# Sixteen-Residue Questions for a Nanobody on a SnoaL-like Protein

The target is a SnoaL-like domain-containing protein from Erythrobacteraceae, possibly one domain of a longer chain: MSFDPEKTALAYLECVRALDTKAMLGYFAEGAKIWLPGQGWMEPSQLAALLDGARSLLVDGIRFTHQGTLIDGNNVVVMTACDSPLIRGGSYVNDFCFVFTFDEDGKIARMREYTDSGPAVAAFHS

The starting binder is a nanobody, with both chains numbered sequentially from their first residue: QVQLQESGGGLVQAGGSLRLSCAASGSTSNIYAMGWYRQAPGKEREFVATIFDDGITRYADSVKGRFTISRDNAKNTVYLQMNSLKPEDTAVYYCAVVTLDVVRGSLFNAYWGQGTQVTVSS

Folding the sequences together gives this model.
Amino acid sequence: MSFDPEKTALAYLECVRALDTKAMLGYFAEGAKIWLPGQGWMEPSQLAALLDGARSLLVDGIRFTHQGTLIDGNNVVVMTACDSPLIRGGSYVNDFCFVFTFDEDGKIARMREYTDSGPAVAAFHS
Amino acid sequence: QVQLQESGGGLVQAGGSLRLSCAASGSTSNIYAMGWYRQAPGKEREFVATIFDDGITRYADSVKGRFTISRDNAKNTVYLQMNSLKPEDTAVYYCAVVTLDVVRGSLFNAYWGQGTQVTVSS
Repeated sequence: MSFDPEKTALAYLECVRALDTKAMLGYFAEGAKIWLPGQGWMEPSQLAALLDGARSLLVDGIRFTHQGTLIDGNNVVVMTACDSPLIRGGSYVNDFCFVFTFDEDGKIARMREYTDSGPAVAAFHS
Repeated sequence: QVQLQESGGGLVQAGGSLRLSCAASGSTSNIYAMGWYRQAPGKEREFVATIFDDGITRYADSVKGRFTISRDNAKNTVYLQMNSLKPEDTAVYYCAVVTLDVVRGSLFNAYWGQGTQVTVSS
């Protein structure tokens, strides 16, 4: 393995925390797909546009606190949590399970984001 | 789906004013926030202003005191009144709308307009 899959996954999540969507896109392979609950499969550029829109809602991006990593070949599961202060007040608090599938060049070929929609309802619908 | 239509851009001399409008149509019942971003040539898109569904507003430091965001909830339209314009304000201005759709399990959806050019000459 010519790359560190855990470090790569965590570096991707730091781009998400910083809302650095240009850098974030650099982690994806050509033709990569992202799955989000409710949204289904999408292009990385669609995720970037969504996160760019979220910039106006968050005081300091989406701050992840690493909880654990499981690795099986080219697949990496990152368990993480966030506590993300909101401009309108309160915080978005949630837990995440990110499943990354890397290609041979260390790029993300596929990513799935599993999370609970309940905390989002409570945080944003005040 | 939400569709956005911006208007009101144009050419103006430094010190002048412009008023941008953005009308949202389609599935607008879940609109949480409406706002404006801008992108100058060769630069990344930057936040300008947002207004939330409860009327709270947020502004970038570079526009505070000069720009005012407001909305007409009946028309689902957001406005950006831009006063005391500077050449540095020259950019394409984009309307953005954020909706919350928890039935589909997503945190939020964001929709973007096509942009309207604002040019401030010295």

Every structure and every effect described here is computed, resting on how a structure prediction model rates the interface, and no experiment has confirmed any of it.

## 1. What if D53 becomes tryptophan while G105 becomes alanine?

Binder residue D53, in CDR2, forms a salt bridge with the target's R88. Binder G105, in CDR3, makes only light contact with target residues P37, G38 and S117. The step pairs D53W with G105A, trading an acid for a large aromatic and adding a methyl group to a glycine.

The pair is strongly disfavored by the calculation, and the incumbent stays. The model cannot settle on a dependable placement for the variant, so there are no new contacts to read. Losing the negative charge opposite R88 is a likely contributor, but the two substitutions were not separated.

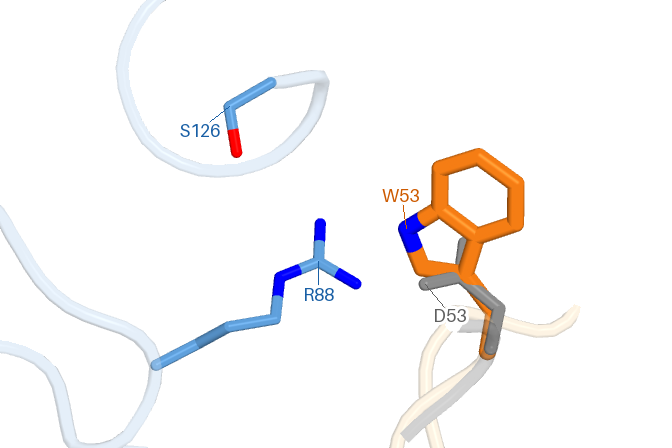
Close-up of D53W, laid onto the earlier design's pose, with the old side chain in gray, the new one in orange and target residues R88 and S126 in blue. In every panel, a dashed line is a polar contact in that particular model; the description keeps to bonds found in a majority of the models.

## 2. Can I56 carry a charge while R104 becomes lysine?

In CDR2, binder I56 rests against the target's R88. In CDR3, binder R104 touches the target's G38 and shares a backbone-to-backbone hydrogen bond with it. The substitutions are I56D, greasy to acidic, and R104K, which keeps a positive charge.

In silico, this pair underperforms the incumbent by a wide margin and is set aside. Its pose is too uncertain to show what replaces the old contacts. An acid might have been expected to suit R88, so charge alone does not explain the result. The loss of I56's greasy surface may matter, though R104K could share the blame.

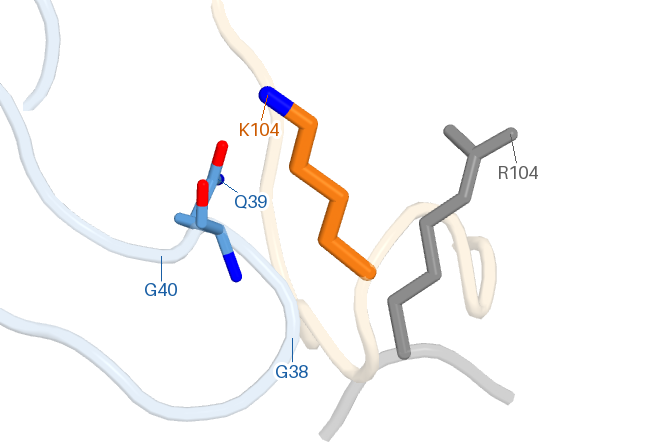
Close-up of R104K, laid onto the earlier design's pose, with target residues G38, Q39 and G40.

## 3. How much do the arginines at 58 and 104 contribute?

The side chain of binder R58, in CDR2, hydrogen-bonds to the backbone of the target's R55 and lies against its I87. Binder R104 has the G38 contacts described above. Here both arginines are shortened and lose their charge, through R58N and R104S.

The calculation sees essentially no difference, so the incumbent is kept. N58 still rests on the target's I87 but no longer bonds to R55, while S104 merely grazes G38. Binder S106 also loses its packing against the target's Q39. That so many contacts can go without a penalty suggests they add little to the predicted binding, at least in this combination.

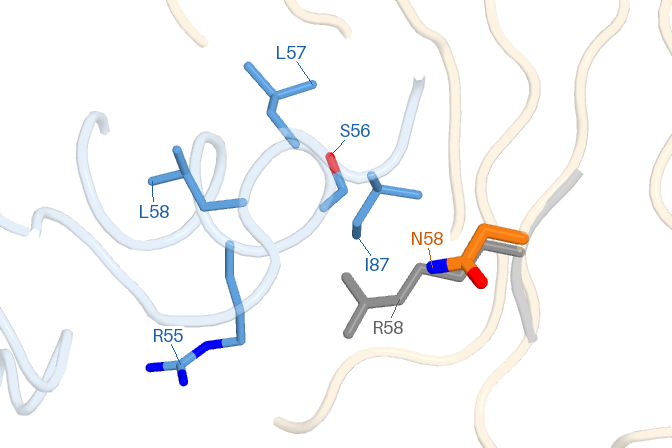
Close-up of R58N, with target residues R55, S56, L57, L58 and I87.

## 4. Does L100 need to be greasy?

Binder L100, in CDR3, packs against the target's F124 and H125. L100Q keeps a side chain of moderate length but makes it polar.

The variant is predicted to bind much more weakly, and the incumbent stands. No reliable pose emerges, so the fate of the F124 and H125 contacts is unknown. A plausible reason is polarity: glutamine's amide is a poor partner for the greasy ring of F124.

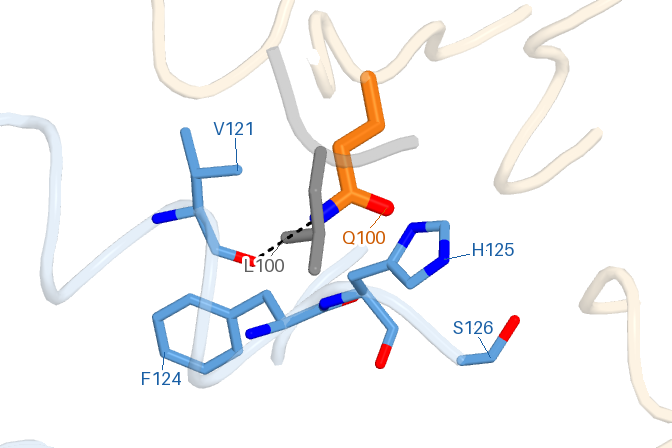
Close-up of L100Q, with target residues V121, F124, H125 and S126.

## 5. Could an aromatic ring stand in for D54?

Binder D54, next to D53 in CDR2, both packs against the target's R88 and forms a salt bridge with it. D54F replaces the acid with a bulky, uncharged ring.

This substitution is heavily disfavored by the calculation and is not carried forward. The model offers no trustworthy arrangement for F54. The likely cost is the negative charge, since phenylalanine cannot form a salt bridge with R88.

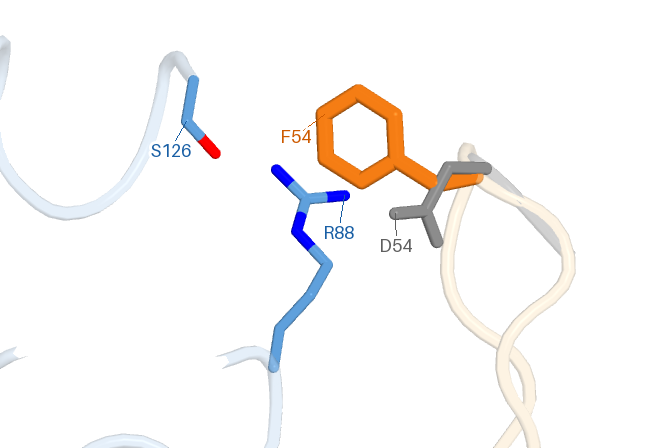
Close-up of D54F, laid onto the earlier design's pose, with target residues R88 and S126.

## 6. What does the side chain of Y32 do?

Binder Y32, in CDR1, packs against three target residues: L57, R88 and F124. Y32A cuts it back to a single methyl group.

Removing that bulk leaves a variant that falls far behind the incumbent in silico, so Y32 remains. The predicted complex loses its definition, and no contacts can be assigned to A32. Alanine is probably too small to cover the greasy surface of L57 and F124.

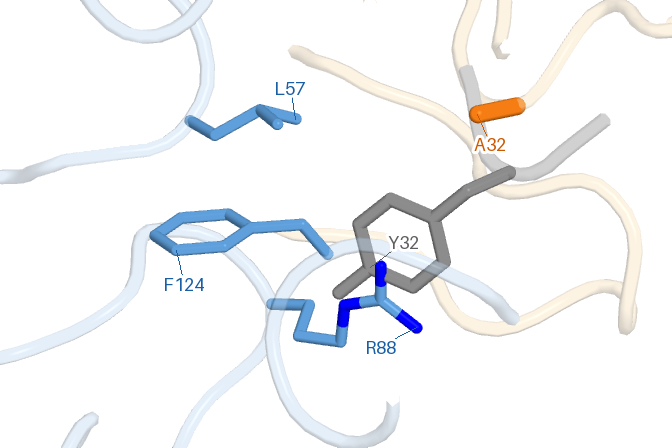
Close-up of Y32A, with target residues L57, R88 and F124.

## 7. Is F52 the right size for its place?

Binder F52, in CDR2, lies against the target's L57, I87 and R88. F52L keeps the greasy character but gives up the ring and some bulk.

F52L outperforms the incumbent in silico and takes its place. L52 still packs on I87 and R88, though it lets go of L57. Elsewhere, binder Y37 gains packing on the target's D52 and a hydrogen bond to S56, and binder E44 now packs on K22. In exchange, binder F47 loses S56 and D54 loses its packing on R88. The smaller side chain may let neighboring parts of the binder settle better.

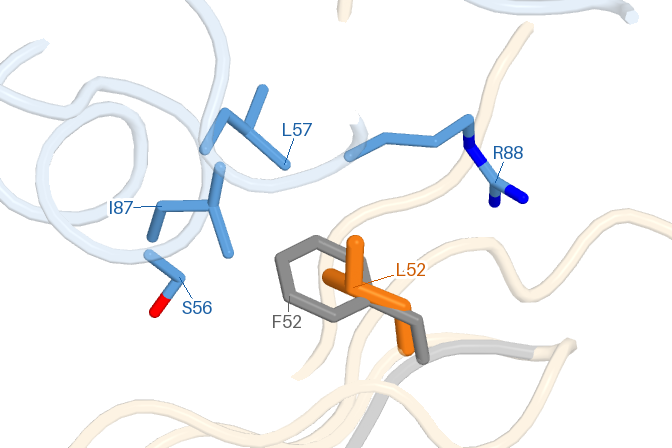
Close-up of F52L, with target residues S56, L57, I87 and R88.

## 8. Can I56 and R58 both be trimmed?

In the new incumbent, binder I56 still packs on the target's R88. Binder R58 now hydrogen-bonds through its side chain to the backbone of the target's L58 and V59, and packs on V59 and I87. The step combines I56A with R58H.

The double variant is predicted to bind far more weakly, and the incumbent is unchanged. Neither new residue has a dependable set of contacts. Alanine offers R88 much less greasy surface than isoleucine, which may be part of the problem, but the effect of R58H cannot be told apart from it.

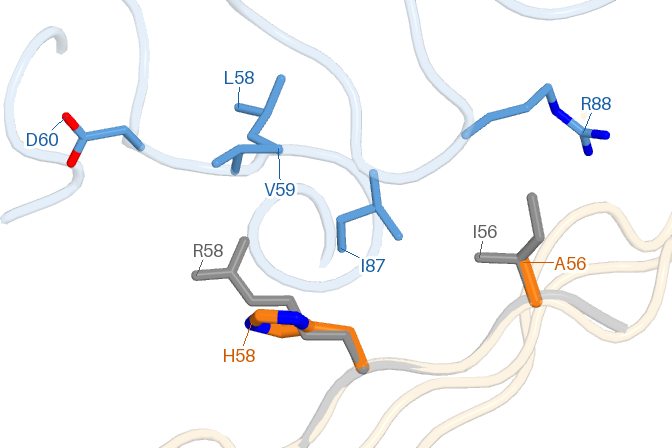
Close-up of R58H and I56A, laid onto the earlier design's pose, with target residues L58, V59, D60, I87 and R88.

## 9. Do other greasy side chains work at 100 and 110?

Binder L100 packs on the target's F124 and H125, while binder A110, also in CDR3, packs on L50. L100M and A110I both stay greasy, but M100 is more flexible and I110 is considerably larger than alanine.

The calculation rejects the pair by a large margin, and both original residues stay. The modelled interface is no longer well defined. Since greasiness is preserved, size or shape is the likelier trouble, with the added bulk at 110 one candidate. This step alone cannot say which substitution is responsible.

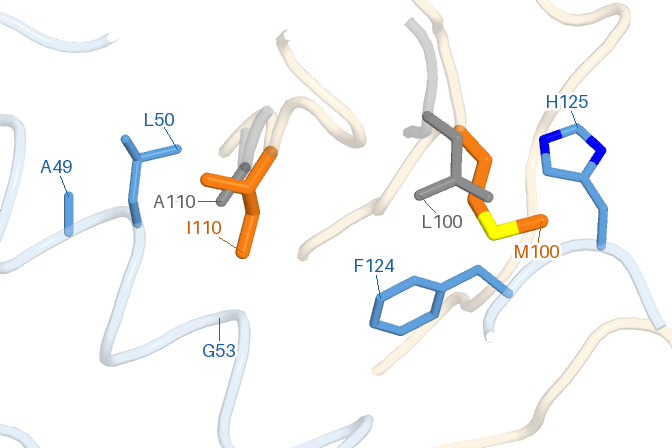
Close-up of L100M and A110I, with target residues A49, L50, G53, F124 and H125.

## 10. Would S106 do more as a leucine?

Binder S106, in CDR3, has only slight contact with the target's P37, G38 and Q39. S106L puts a larger, greasy side chain there.

It underperforms badly in silico, leaving the incumbent in place. L106 yields no pose firm enough to describe. The added bulk, greasy and close to the polar Q39, is a reasonable suspect.

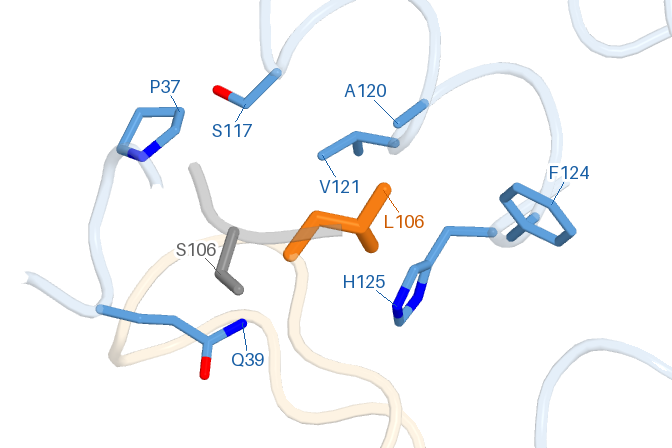
Close-up of S106L, with target residues P37, Q39, S117, A120, V121, F124 and H125.

## 11. What if charges replace Y32 and L100?

Binder Y32 packs on the target's L57, R88 and F124, and in this incumbent also hydrogen-bonds to R88. Binder L100 packs on F124 and H125. Y32R brings in a positive charge and L100E a negative one.

Together they are strongly disfavored by the calculation, and neither is kept. No settled contacts can be listed for R32 or E100. An arginine at 32 would sit near the target's like-charged R88, and both charges would lie by the greasy F124, so either substitution could be at fault.

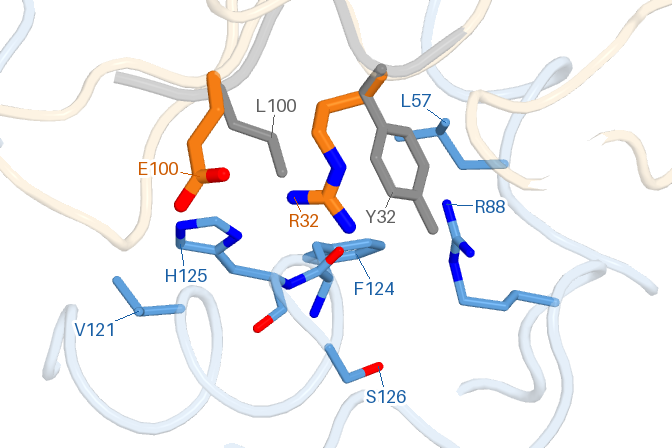
Close-up of Y32R and L100E, laid onto the earlier design's pose, with target residues L57, R88, V121, F124, H125 and S126.

## 12. Does the hydroxyl of T50 matter?

Binder T50, in CDR2, packs on the target's S56. T50I swaps its hydroxyl group for more hydrocarbon and is slightly larger.

The variant is predicted to bind much more weakly than the incumbent, which carries on. The model gives no confident account of where I50 would sit. A greasier side chain is a poorer match for the polar S56, and that may be the reason.

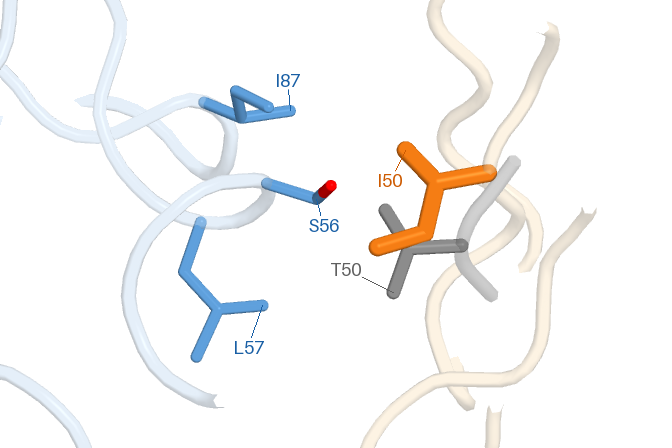
Close-up of T50I, with target residues S56, L57 and I87.

## 13. Is there room for leucine at 110?

Binder A110 packs on the target's L50. A110L is tried by itself, offering more greasy surface to a greasy neighbor.

It falls far short of the incumbent in silico, and A110 stays. The placement of L110 is too uncertain to interpret. Because leucine suits L50 in character, its size is the more likely difficulty.

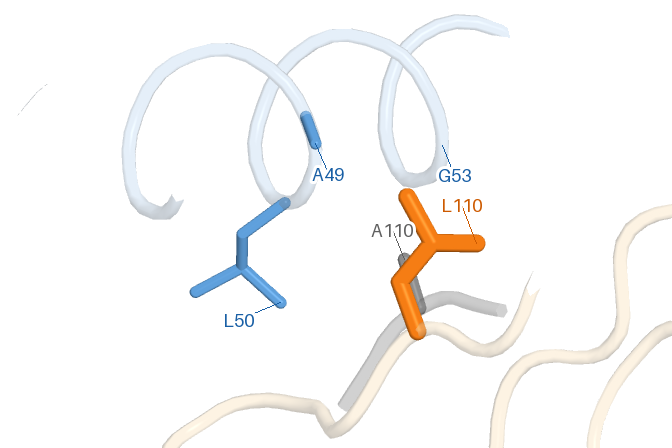
Close-up of A110L, with target residues A49, L50 and G53.

## 14. Can Y32 lose its ring while V103 loses its side chain?

Binder Y32 packs on the target's L57, R88 and F124 and hydrogen-bonds to R88. Binder V103, in CDR3, has no steady contact with the target. Y32L keeps a greasy side chain without the ring or hydroxyl, and V103G removes a side chain altogether.

The pair is favored by the calculation and becomes the incumbent. L32 holds on to L57 and F124 but gives up R88, while G103 still has no steady target contact. Binder R45 gains a salt bridge with the target's D52. Greasy cover over L57 and F124 appears to be enough at 32, although the gain cannot be assigned to either substitution.

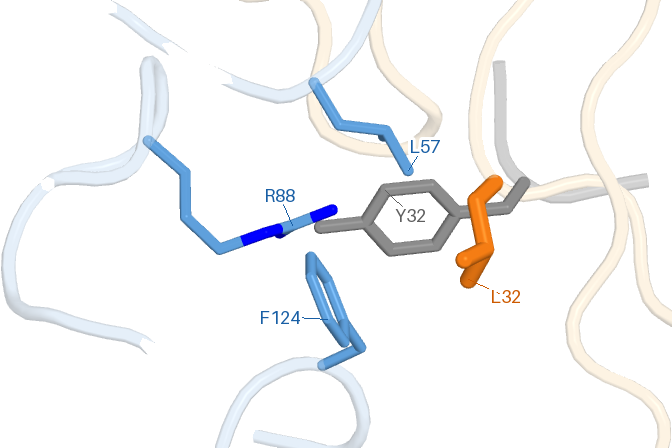
Close-up of Y32L, with target residues L57, R88 and F124.

## 15. What does L107 give, and what might it take?

Binder L107, in CDR3, packs on the target's S117 and A120. L107G deletes that side chain entirely.

The variant is predicted to bind far more tightly than the incumbent and replaces it. G107 itself scarcely meets S117 and A120. Meanwhile binder L100 now packs on A120 and V121, and the backbone of binder G103 hydrogen-bonds to S117. Removing the bulk at 107 may make room for these neighbors to come closer.

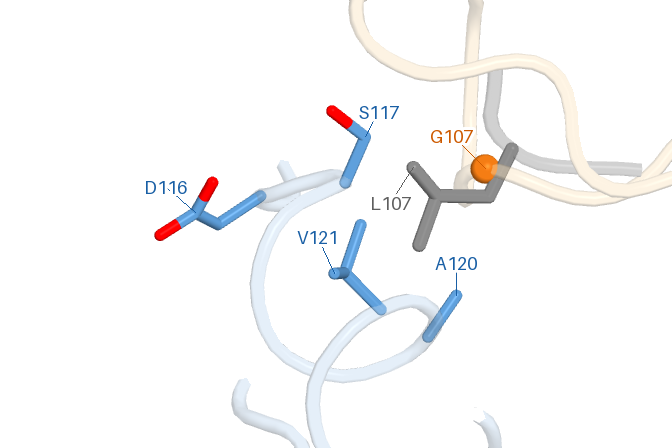
Close-up of L107G, with target residues D116, S117, A120 and V121.

## 16. Could a lysine reach further from position 109?

Binder N109, in CDR3, makes only faint contact with the target's L50. N109K makes the side chain longer and positively charged.

The calculation disfavors it by a wide margin, so the incumbent remains. No dependable contacts can be read for K109. A charged chain beside the greasy L50 is a poor match, which may explain the drop.

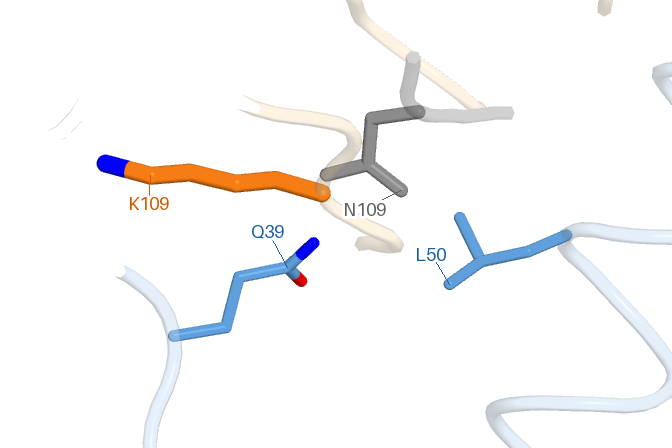
Close-up of N109K, with target residues Q39 and L50.

## Which design is left standing?

The best design carries F52L, Y32L, V103G and L107G, and is predicted to bind far more tightly than the start: QVQLQESGGGLVQAGGSLRLSCAASGSTSNILAMGWYRQAPGKEREFVATILDDGITRYADSVKGRFTISRDNAKNTVYLQMNSLKPEDTAVYYCAVVTLDVGRGSGFNAYWGQGTQVTVSS

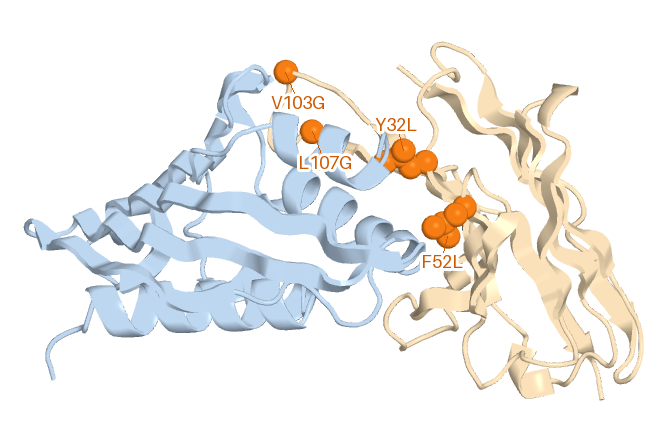
The whole final complex, with the target in pale blue, the binder in pale orange and the side chains that differ from the start as orange spheres.

## What does this target want from a binder?

Around the target's L57 and F124, the predictions favor a greasy side chain at binder position 32. Leucine serves there, alanine alone fares badly, and arginine fails in company with L100E. Position 100 favors leucine, which ends up against the target's A120 and V121. Glutamine alone is heavily disfavored there, while methionine and glutamate fail only in pairs, so their own effects remain open.

The target's R88 calls for acid nearby. D54F fails alone and D53W fails alongside G105A. In the final model, it is D53 that holds the salt bridge. Leucine at 52 is favored over phenylalanine, and isoleucine at 56 looks worth keeping, though both of its replacements were tested with partners.

Several places favor restraint. Threonine suits 50, beside the target's S56. Alanine at 110 should not grow to leucine, serine at 106 should not become leucine, and asparagine at 109 should not become lysine. Glycine at 107 is strongly favored over leucine, and glycine at 103 is acceptable in combination with Y32L.

Positions 58 and 104 seem more forgiving, since R58N and R104S together change nothing noticeable, but this does not clear every substitution there. The broad lesson the predictions support is to match grease with grease, keep acid near R88, and avoid adding bulk to CDR3 where a small residue already fits.